The target is a nucleotidyltransferase family protein from a Deltaproteobacteria bacterium. The binder, a nanobody, is modelled against a site of loops and helices where hydrophobic side chains lie among charged ones.

Target sequence: MSWISVLVLAAGKGQRAGLQKLLLPWRGKTIIEEVIETFLMTKVSEVVVVLGRDYEILRNILSKYPVKVVYNINYATGKASSIKKGLQVIDVRCEGILIAMGDMPLIDPELVNRMIDVFLEKRKIVVPVWEGKKGHPVLFPRAFQAELMKITGDEGGKGIVEKFHSSVFELVTDSPTILMDVDTFEDYERIIEYARSVGYFDK

Starting nanobody: QVQLVESGGGLVQAGGSLRLSCAASGSISGALIIGWYRQAPGKQRELVAAIINGSRPVYADSVKGRFTLSRDNAKNTVYLQMNSLKPEDTAVYYCNVLLRNSYWGQGTQVTVSS

In silico complex, binder last:
Amino acid sequence: MSWISVLVLAAGKGQRAGLQKLLLPWRGKTIIEEVIETFLMTKVSEVVVVLGRDYEILRNILSKYPVKVVYNINYATGKASSIKKGLQVIDVRCEGILIAMGDMPLIDPELVNRMIDVFLEKRKIVVPVWEGKKGHPVLFPRAFQAELMKITGDEGGKGIVEKFHSSVFELVTDSPTILMDVDTFEDYERIIEYARSVGYFDK
Amino acid sequence: QVQLVESGGGLVQAGGSLRLSCAASGSISGALIIGWYRQAPGKQRELVAAIINGSRPVYADSVKGRFTLSRDNAKNTVYLQMNSLKPEDTAVYYCNVLLRNSYWGQGTQVTVSS
């Protein structure tokens, strides 16, 4: 069985405003718990959660899950530092690195499993696409770990996807959920309305 | 639209107790998140206790078992009972309430002497 690790980026980056979006209510729990439970339902072999802002509270909330939690003290410098911190603790057996966002509660576990299946067949970067727009999560072959270690600032894997286009498989999806993150309270309201409209909460 | 005013801070010896209050100018019964943050000099503001959507409070490891977050909706007031205080608890404490907007108090100083 091939080893796929997911890095869930949940460290935050800003000092401003104080909204801890990962704690927003979702299905009787929090957004971050929904994200973690989603990846635990997939074919991934390990879940690594990179925390930063509000580490102690979030670690306590996540303590009931079988996940690795790592603290990124440099979370204020941007997303790249969190990716690098997560890469330091990935299992040596890892063949594919799934980069996921902790603020996207609508990601479908079946989509993630399809991405893994495509990766195992094609051994390319796998990017979900909806109506021509690339979204999250993104799966990188282990061979791209060195490139991931070179990124800076607030760029995730997007620059690598653009630079290595010939090594990318675009997985077309029929759902906008790969683009739906919670950054503001308005985003949260919109995402709740979307979830209700498609019967998400009836499952 | 909602103003929050913290009170109850002060100087206390290690092992002592303080009760912080956060009085809201309007109803907090519909709050999605009620929290207490603290910020020590030169450090980042950290969340130490929160009620999420009316659930049982959650706490940071550094305060769990010593601090108790509660609220009185009739008085529109949030409390933080702080027992067994340590010098490491020295900080400005801020009340935070999330309704549709996030509201913050001005903070109250807590100083724990050894």
């Amino acid at each position: 069985m091939s080893w796929i690790s997911v890095l869930v980026l949940a460290a935050g980056k800003g000092q401003r405003a104080g909204l801890q979006k990962l704690l927003l209510p979702w299905r009787g729990k929090t957004i971050i718990e929904e994200v973690i439970e989603t990846f635990l339902m997939t074919k991934v072999s390990e879940v690594v959660v990179v925390l930063g802002r509000d580490y102690e509270i979030l670690r306590n909330i996540l303590s009931k899950y079988p996940v690795k939690v790592v603290y990124n003290i440099n979370y204020a410098t941007g997303k790249a530092s969190s990716i690098k911190k997560g890469l330091q603790v990935i299992d040596v057996r890892c063949e594919g690195i799934l980069i996921a966002m902790g603020d996207m509660p609508l990601i479908d576990p079946e989509l993630v499993n399809r991405m893994i299946d495509v990766f195992l067949e094609k051994r390319k970067i796998v990017v979900p696409v909806w109506e021509g727009k690339k979204g999250h999560p993104v799966l990188f072959p282990r061979a791209f770990q060195a490139e991931l270690m070179k990124i800076t600032g607030d760029e995730g894997g997007k620059g690598i996807v653009e630079k290595f286009h010939s090594s990318v498989f675009e997985l077309v999806t029929d759902s906008p959920t790969i683009l739906m993150d919670v950054d503001t309270f308005e985003d949260y309201e919109r995402i709740i309305e979307y979830a209700r409209s498609v019967g998400y909460f009836d499952k | 639209q909602v103003q929050l005013v913290e009170s109850g801070g002060g100087l206390v010896q290690a092992g002592g107790s303080l009760r912080l209050s956060c009085a809201a100018s309007g109803s907090i019964s519909g709050a999605l998140i009620i929290g207490w943050y603290r910020q020590a000099p030169g450090k980042q503001r950290e969340l130490v206790a929160a009620i999420i959507n009316g659930s049982r409070p959650v706490y940071a490891d550094s305060v769990k078992g010593r601090f108790t977050l509660s609220r009185d909706n009739a008085k529109n007031t949030v409390y933080l009972q702080m027992n067994s205080l340590k010098p490491e608890d020295t900080a400005v404490y801020y009340c935070n309430v999330l309704l549709r907007n996030s509201y913050w108090g001005q903070g109250t100083q807590v100083t724990v002497s050894s």

All structures and changes in binding described here are computed, not measured in a laboratory. Residues are numbered sequentially along each chain, without an antibody numbering scheme. Each trial modifies the baseline, meaning the best design so far, and is compared with it.

## Trial 1

In the binder, Leu32 (CDR1) rests on target Pro25 and Phe185, Asn53 (CDR2) touches Pro25, and Ser102 (CDR3) has no steady partner. What would you anticipate for binding from Leu32Ile/Asn53Val/Ser102Asp?

Prediction: An improvement, and this becomes the baseline. Ile32 and Val53 keep the same partners, while Asp102 hydrogen-bonds to the backbone of target Leu19. That bond or the more hydrophobic valine may help, but their effects cannot be separated.

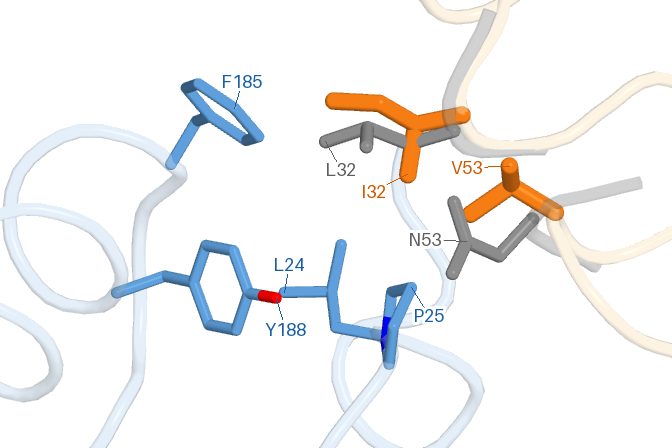
Leu32Ile/Asn53Val near target Pro25 and Phe185, with old side chains gray, new ones orange and target residues blue. Here and below, any dashes link polar atoms that lie close in one sampled model; the text counts only contacts that most of the models share.

## Trial 2

Binder Ile33 (CDR1) contacts target Leu23 and Leu24. In CDR3, Leu98 meets target Leu19 and Phe185, and Leu99 grazes Phe185. How does Ile33Leu/Leu98Val/Leu99Met affect complex formation?

Prediction: It is favoured, and all three substitutions join the baseline. Leu33 keeps only target Leu23, while Val98 and Met99 retain their predecessors' partners. Binder Tyr37 gains a hydrogen bond to the target's Gln20 backbone, although binder Arg100 loses its salt bridge to target Glu189. The reshaped side chains may let the surfaces settle together better.

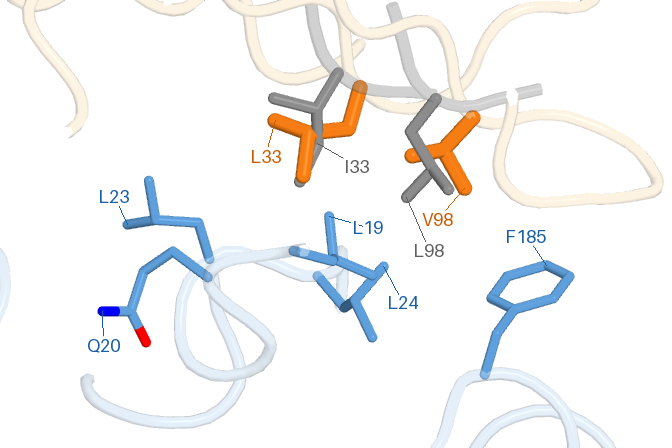
Ile33Leu/Leu98Val beside target Leu19, Leu23, Leu24 and Phe185.

## Trial 3

Binder Ile32 now touches target Pro25, Phe185 and Tyr188, and Val98 touches target Leu19 and Phe185. Ile34 in CDR1 has no steady contact. Is the effect of Ile32Leu/Ile34Leu/Val98Leu on affinity positive, negative or null?

Prediction: Strongly negative, so the baseline stands. Leu32 lacks the contact with target Tyr188, and binder Tyr37 loses its hydrogen bond. All these side chains are hydrophobic, which suggests that shape is the issue.

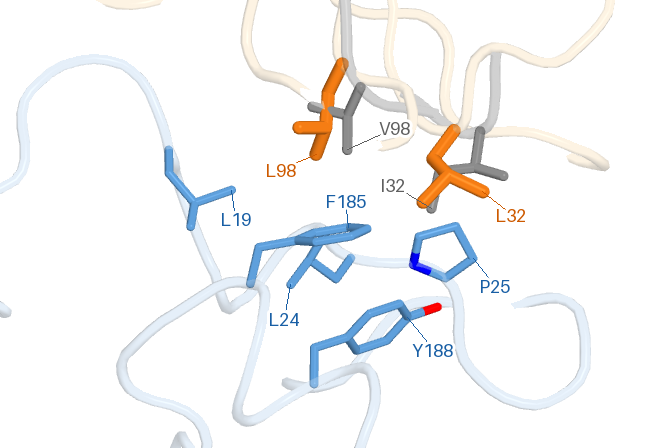
Ile32Leu/Val98Leu with target Leu19, Pro25, Phe185 and Tyr188.

## Trial 4

Binder Leu33 lies against target Leu23. Is Leu33Tyr enhancing, neutral or detrimental for affinity?

Prediction: Detrimental, and leucine stays. Tyr33 reaches target Leu19 as well as Leu23, but a rigid ring with a polar tip may fit poorly among these leucines. An added contact need not mean a better fit.

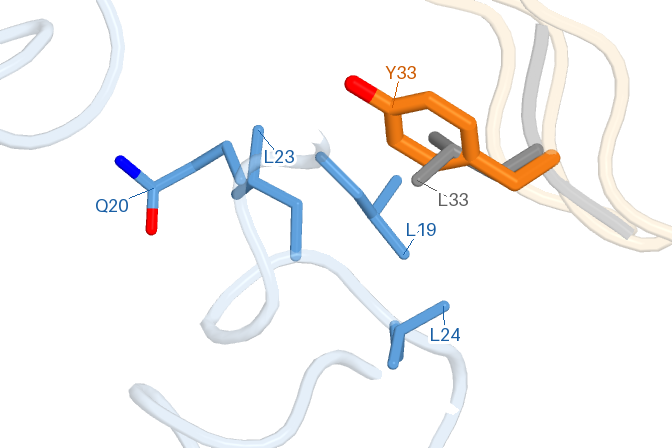
Leu33Tyr among target Leu19, Gln20, Leu23 and Leu24.

## Trial 5

The backbone of binder Tyr59 (CDR2) hydrogen-bonds to target Asn60. Binder Val98 contacts target Leu19 and Phe185, and Met99 brushes the latter. How does Tyr59Leu/Val98Ile/Met99Tyr affect the thermodynamic favourability of binding?

Prediction: It goes down sharply, and the baseline is kept. The variant cannot be placed reliably on the target, so no contacts are available to explain the drop.

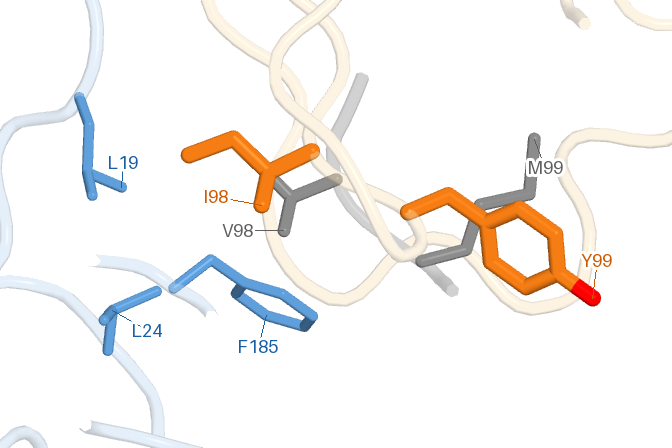
Val98Ile/Met99Tyr near target Leu19, Leu24 and Phe185.

## Trial 6

Binder Ile32 sits against target Pro25, Phe185 and Tyr188. In CDR2, Ala50 just reaches target Leu23, and Tyr59 bonds through its backbone to target Asn60. What would you expect from Ile32Gly/Ala50Tyr/Tyr59Leu?

Prediction: A large decline in binding, leaving the baseline unchanged. No dependable binding arrangement emerges. Glycine removes a hydrophobic side chain and Tyr50 may crowd the interface, but both explanations are conjecture.

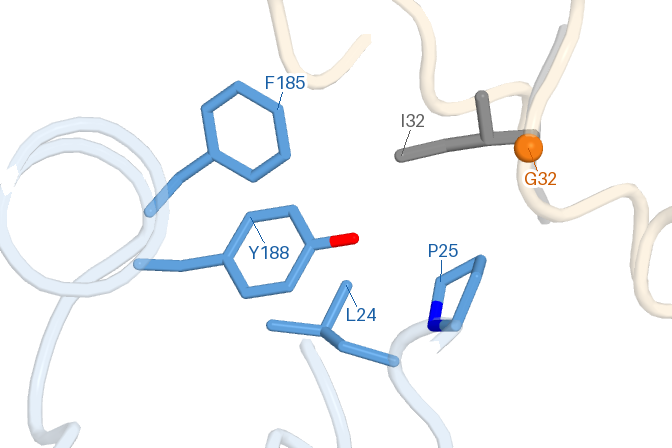
Ile32Gly beside target Pro25, Phe185 and Tyr188.

## Trial 7

Binder Asn96, at the base of CDR3, makes only glancing contact with target Leu19. What does Asn96Gly do to complex formation?

Prediction: It is disfavoured, so asparagine stays. Gly96 remains marginally in touch with Leu19, and the contacts do not explain the result. Glycine may make the loop too flexible.

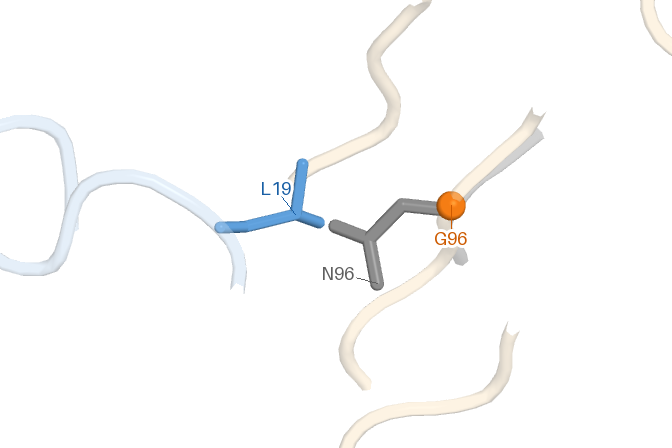
Asn96Gly next to target Leu19.

## Trial 8

In the binder's CDR3, Arg100 skims target Phe185 and Glu189, Asn101 skims Phe185, and Asp102 leans on target Leu19. Is the effect of Arg100Met/Asn101Tyr/Asp102Ile on affinity positive, negative or null?

Prediction: Strongly negative, and the variant is dropped. Its position on the target is too uncertain to assign contacts. This stretch may need some of its polar character despite the hydrophobic surface nearby.

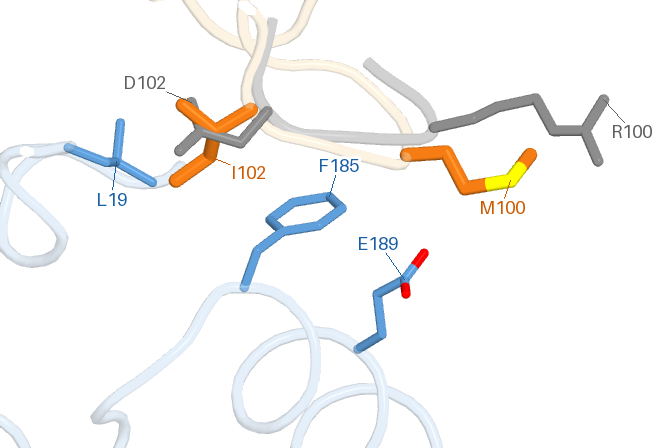
Arg100Met/Asp102Ile laid onto the baseline's pose, with target Leu19, Phe185 and Glu189.

## Trial 9

Binder Pro57 in CDR2 makes no lasting contact with the target. Would you classify Pro57Ile as enhancing, neutral or detrimental for affinity?

Prediction: Enhancing, and this becomes the baseline. Binder Ile57 has no steady partner either, yet contacts appear elsewhere: binder Leu33 with target Leu24, binder Ile52 with target Ile61, and binder Val53 with target Gly28. Removing proline's backbone constraint may let CDR2 seat itself better.

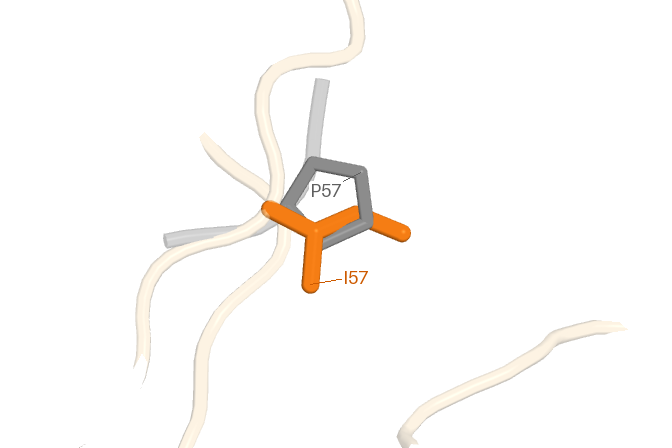
Pro57Ile, with no target residue close enough to draw.

## Trial 10

Binder Met99 and Asn101 lightly touch target Phe185, while Asp102 now contacts target Leu19 and Phe185. Does Met99Trp/Asn101Trp/Asp102Phe make binding more favourable, less favourable or neither?

Prediction: Much less favourable, so the baseline holds. The tryptophans still only graze Phe185, and Phe102 loses target Leu19, as does binder Trp104. The large rings apparently find no pocket to fill.

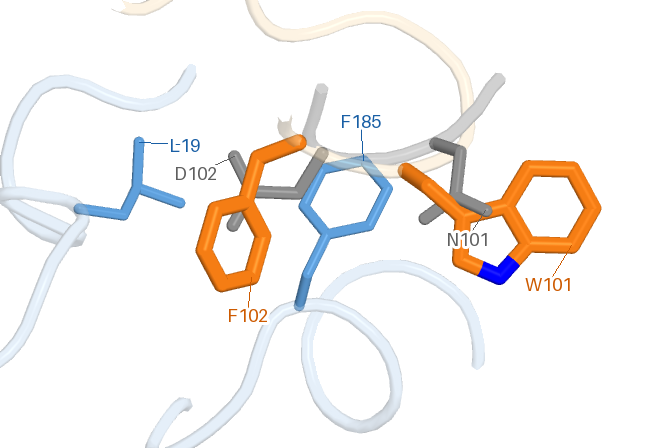
Asn101Trp/Asp102Phe near target Leu19 and Phe185.

## Trial 11

Binder Val53 nestles against target Pro25, Gly28, Lys29 and Thr30. Binder Tyr59 now only brushes target Ile57 and Asn60, as Met99 does target Phe185. If you try Val53Trp/Tyr59Val/Met99Glu, what happens to binding?

Prediction: A steep decline, and none is kept. Trp53 holds only target Pro25, although Val59 makes a backbone hydrogen bond to target Asn60. Tryptophan may be too large for this target loop, though the other substitutions could contribute.

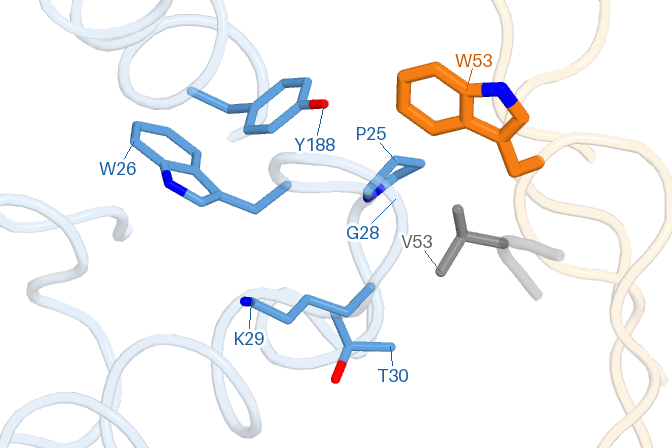
Val53Trp against target Pro25, Gly28, Lys29 and Thr30.

## Trial 12

Binder Leu33 spans target Leu19, Leu23 and Leu24. In CDR3, Arg100 grazes target Phe185 and Glu189, and Asp102 meets target Leu19 and Phe185. Does Leu33Ile/Arg100Pro/Asp102Ser favour or disfavour complex formation?

Prediction: It is heavily disfavoured, and the baseline remains. Pro100 rests on target Phe185, but Ile33 misses Leu19 and Ser102 is left with a faint contact to target Ala17. Poorer coverage of Leu19 is one plausible cause.

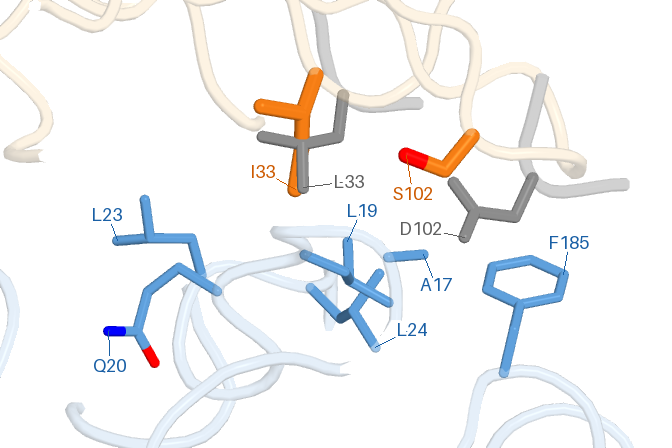
Leu33Ile/Asp102Ser with target Ala17, Leu19, Leu23 and Phe185.

## Trial 13

Binder Val53 contacts target Pro25 and Gly28 through Thr30. Binder Tyr59 skims target Ile57 and Asn60, and Asp102 lies on target Leu19 and Phe185. Is Val53Gln/Tyr59Phe/Asp102Trp positive, negative or null for affinity?

Prediction: Strongly negative, so it is set aside. Trp102 adds target Thr184, but Gln53 keeps only Pro25, and binder Ile52 loses target Leu23 and Ile61. Looser CDR2 packing may outweigh the added contact.

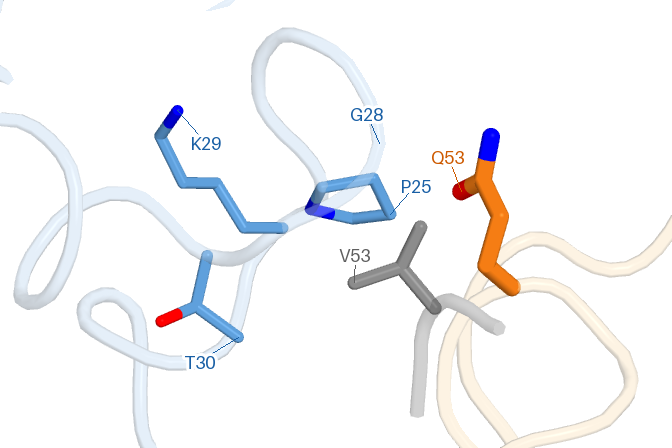
Val53Gln beside target Pro25, Gly28, Lys29 and Thr30.

## Trial 14

Binder Ile32 touches target Pro25 and Tyr188, Val53 fits the target loop from Pro25 to Thr30, and Val98 meets target Leu19 and Phe185. Is Ile32Leu/Val53Ile/Val98Leu enhancing, neutral or detrimental?

Prediction: Severely detrimental to affinity, and the baseline is retained. Leu32 trades target Tyr188 for Phe185, Ile53 loses target Pro25, and Leu98 loses Phe185. Even conservative substitutions seem able to upset this fit when combined.

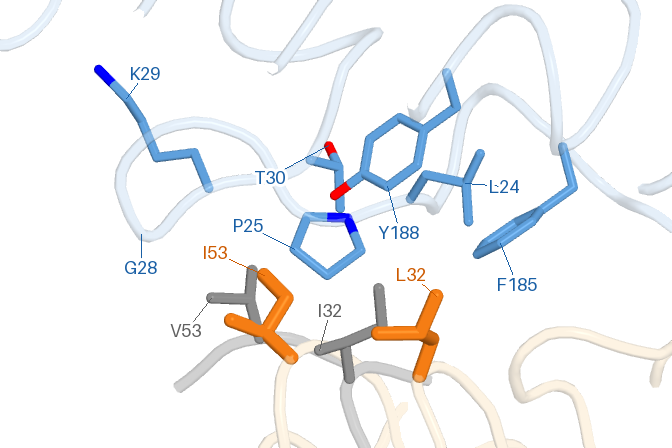
Ile32Leu/Val53Ile near target Pro25, Thr30, Phe185 and Tyr188.

## Trial 15

Binder Arg56 (CDR2) forms a salt bridge with target Glu33 and lies near the similarly charged target Lys64. How does Arg56Tyr affect the favourability of binding?

Prediction: It goes down, and arginine stays. Tyr56 hydrogen-bonds to Glu33 and rests against both it and target Ile61, while binder Ile52 loses target Leu23. The salt bridge may be worth more than relief from the nearby positive charge.

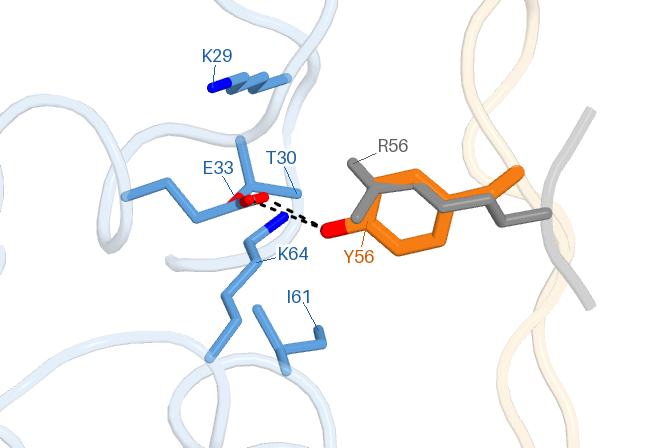
Arg56Tyr with target Glu33, Ile61 and Lys64.

## Trial 16

In the binder's CDR2, Ile52 contacts target Leu23, Thr30 and Ile61, and Val58 contacts target Ile57 and Ile61. Binder Asn101 just reaches target Phe185. What do you anticipate from Ile52Val/Val58Asn/Asn101Arg?

Prediction: A large decline in binding, with no change of baseline. Val52 keeps only target Thr30, Asn58 keeps only target Ile61, and Arg101 gains nothing. Shortening one side chain and making another polar probably weakens this hydrophobic patch.

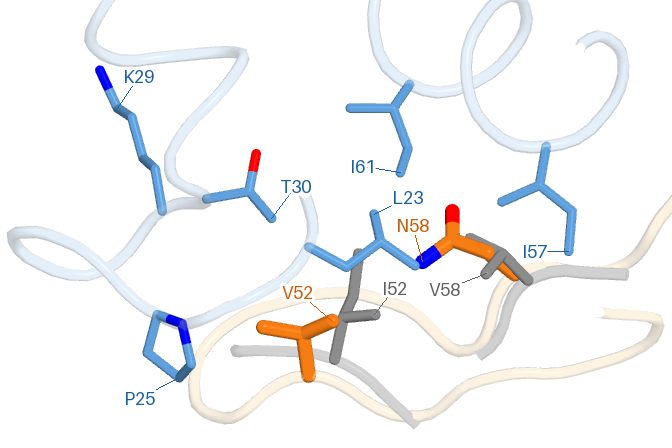
Ile52Val/Val58Asn against target Leu23, Thr30, Ile57 and Ile61.

## Trial 17

Binder Ile32 meets target Pro25 and Tyr188, Leu33 covers target Leu19, Leu23 and Leu24, and Val53 lies along the target's Pro25 to Thr30 loop. What is the outcome of Ile32Leu/Leu33Ile/Val53Ile for complex formation?

Prediction: It is disfavoured, and the baseline stands. Leu32 exchanges target Tyr188 for Phe185, Ile33 loses target Leu19, and Ile53 loses target Pro25. Branching and length again appear to matter.

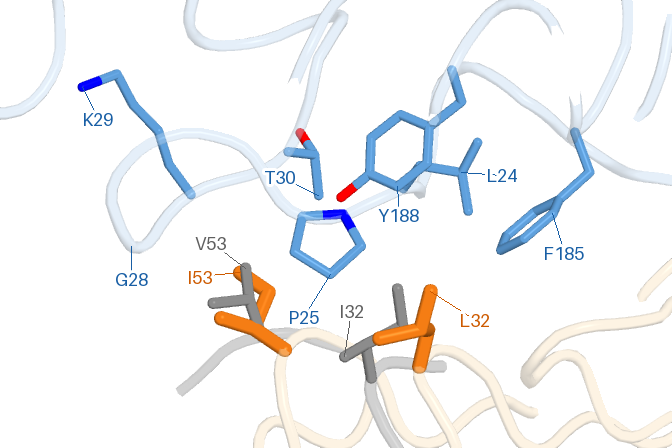
Ile32Leu/Val53Ile beside target Pro25, Gly28, Phe185 and Tyr188.

## What does this target want from a binder?

The best design comes from trial 9. It carries Leu32Ile/Ile33Leu/Asn53Val/Pro57Ile/Leu98Val/Leu99Met/Ser102Asp and is predicted to bind far better than the starting nanobody, with a confidently modelled interface.

Final sequence: QVQLVESGGGLVQAGGSLRLSCAASGSISGAILIGWYRQAPGKQRELVAAIIVGSRIVYADSVKGRFTLSRDNAKNTVYLQMNSLKPEDTAVYYCNVVMRNDYWGQGTQVTVSS

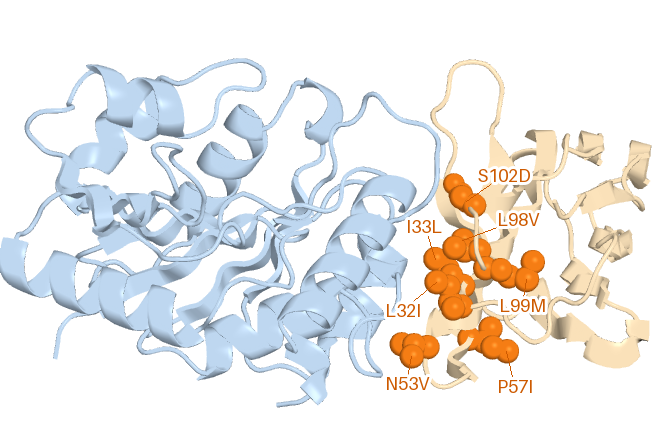
The final complex, with the target pale blue, the binder pale orange and side chains that differ from the start as orange spheres.

The predictions favour closely fitted aliphatic side chains. Binder Ile32 meets target Pro25 and Tyr188, Leu33 covers the target's leucine cluster, and Val98 bridges target Leu19 and Phe185. In CDR2, Ile52, Val53 and Val58 cover the target's Leu23 to Thr30 stretch and its helical Ile57 and Ile61. Most of these preferences come from combined substitutions, so individual contributions remain uncertain.

Single substitutions favour leucine over tyrosine at binder position 33, arginine over tyrosine at 56 opposite target Glu33, isoleucine over proline at 57, and asparagine over glycine at 96. The favoured design also holds Asp102 against target Leu19. Its framework residues Tyr37, Gln44, Leu47 and Asp61 supply hydrogen bonds and a salt bridge, though none is varied here.

The predictions argue against loading binder positions 99 to 102 with aromatic rings, enlarging Val53, or treating leucine, isoleucine and valine as interchangeable.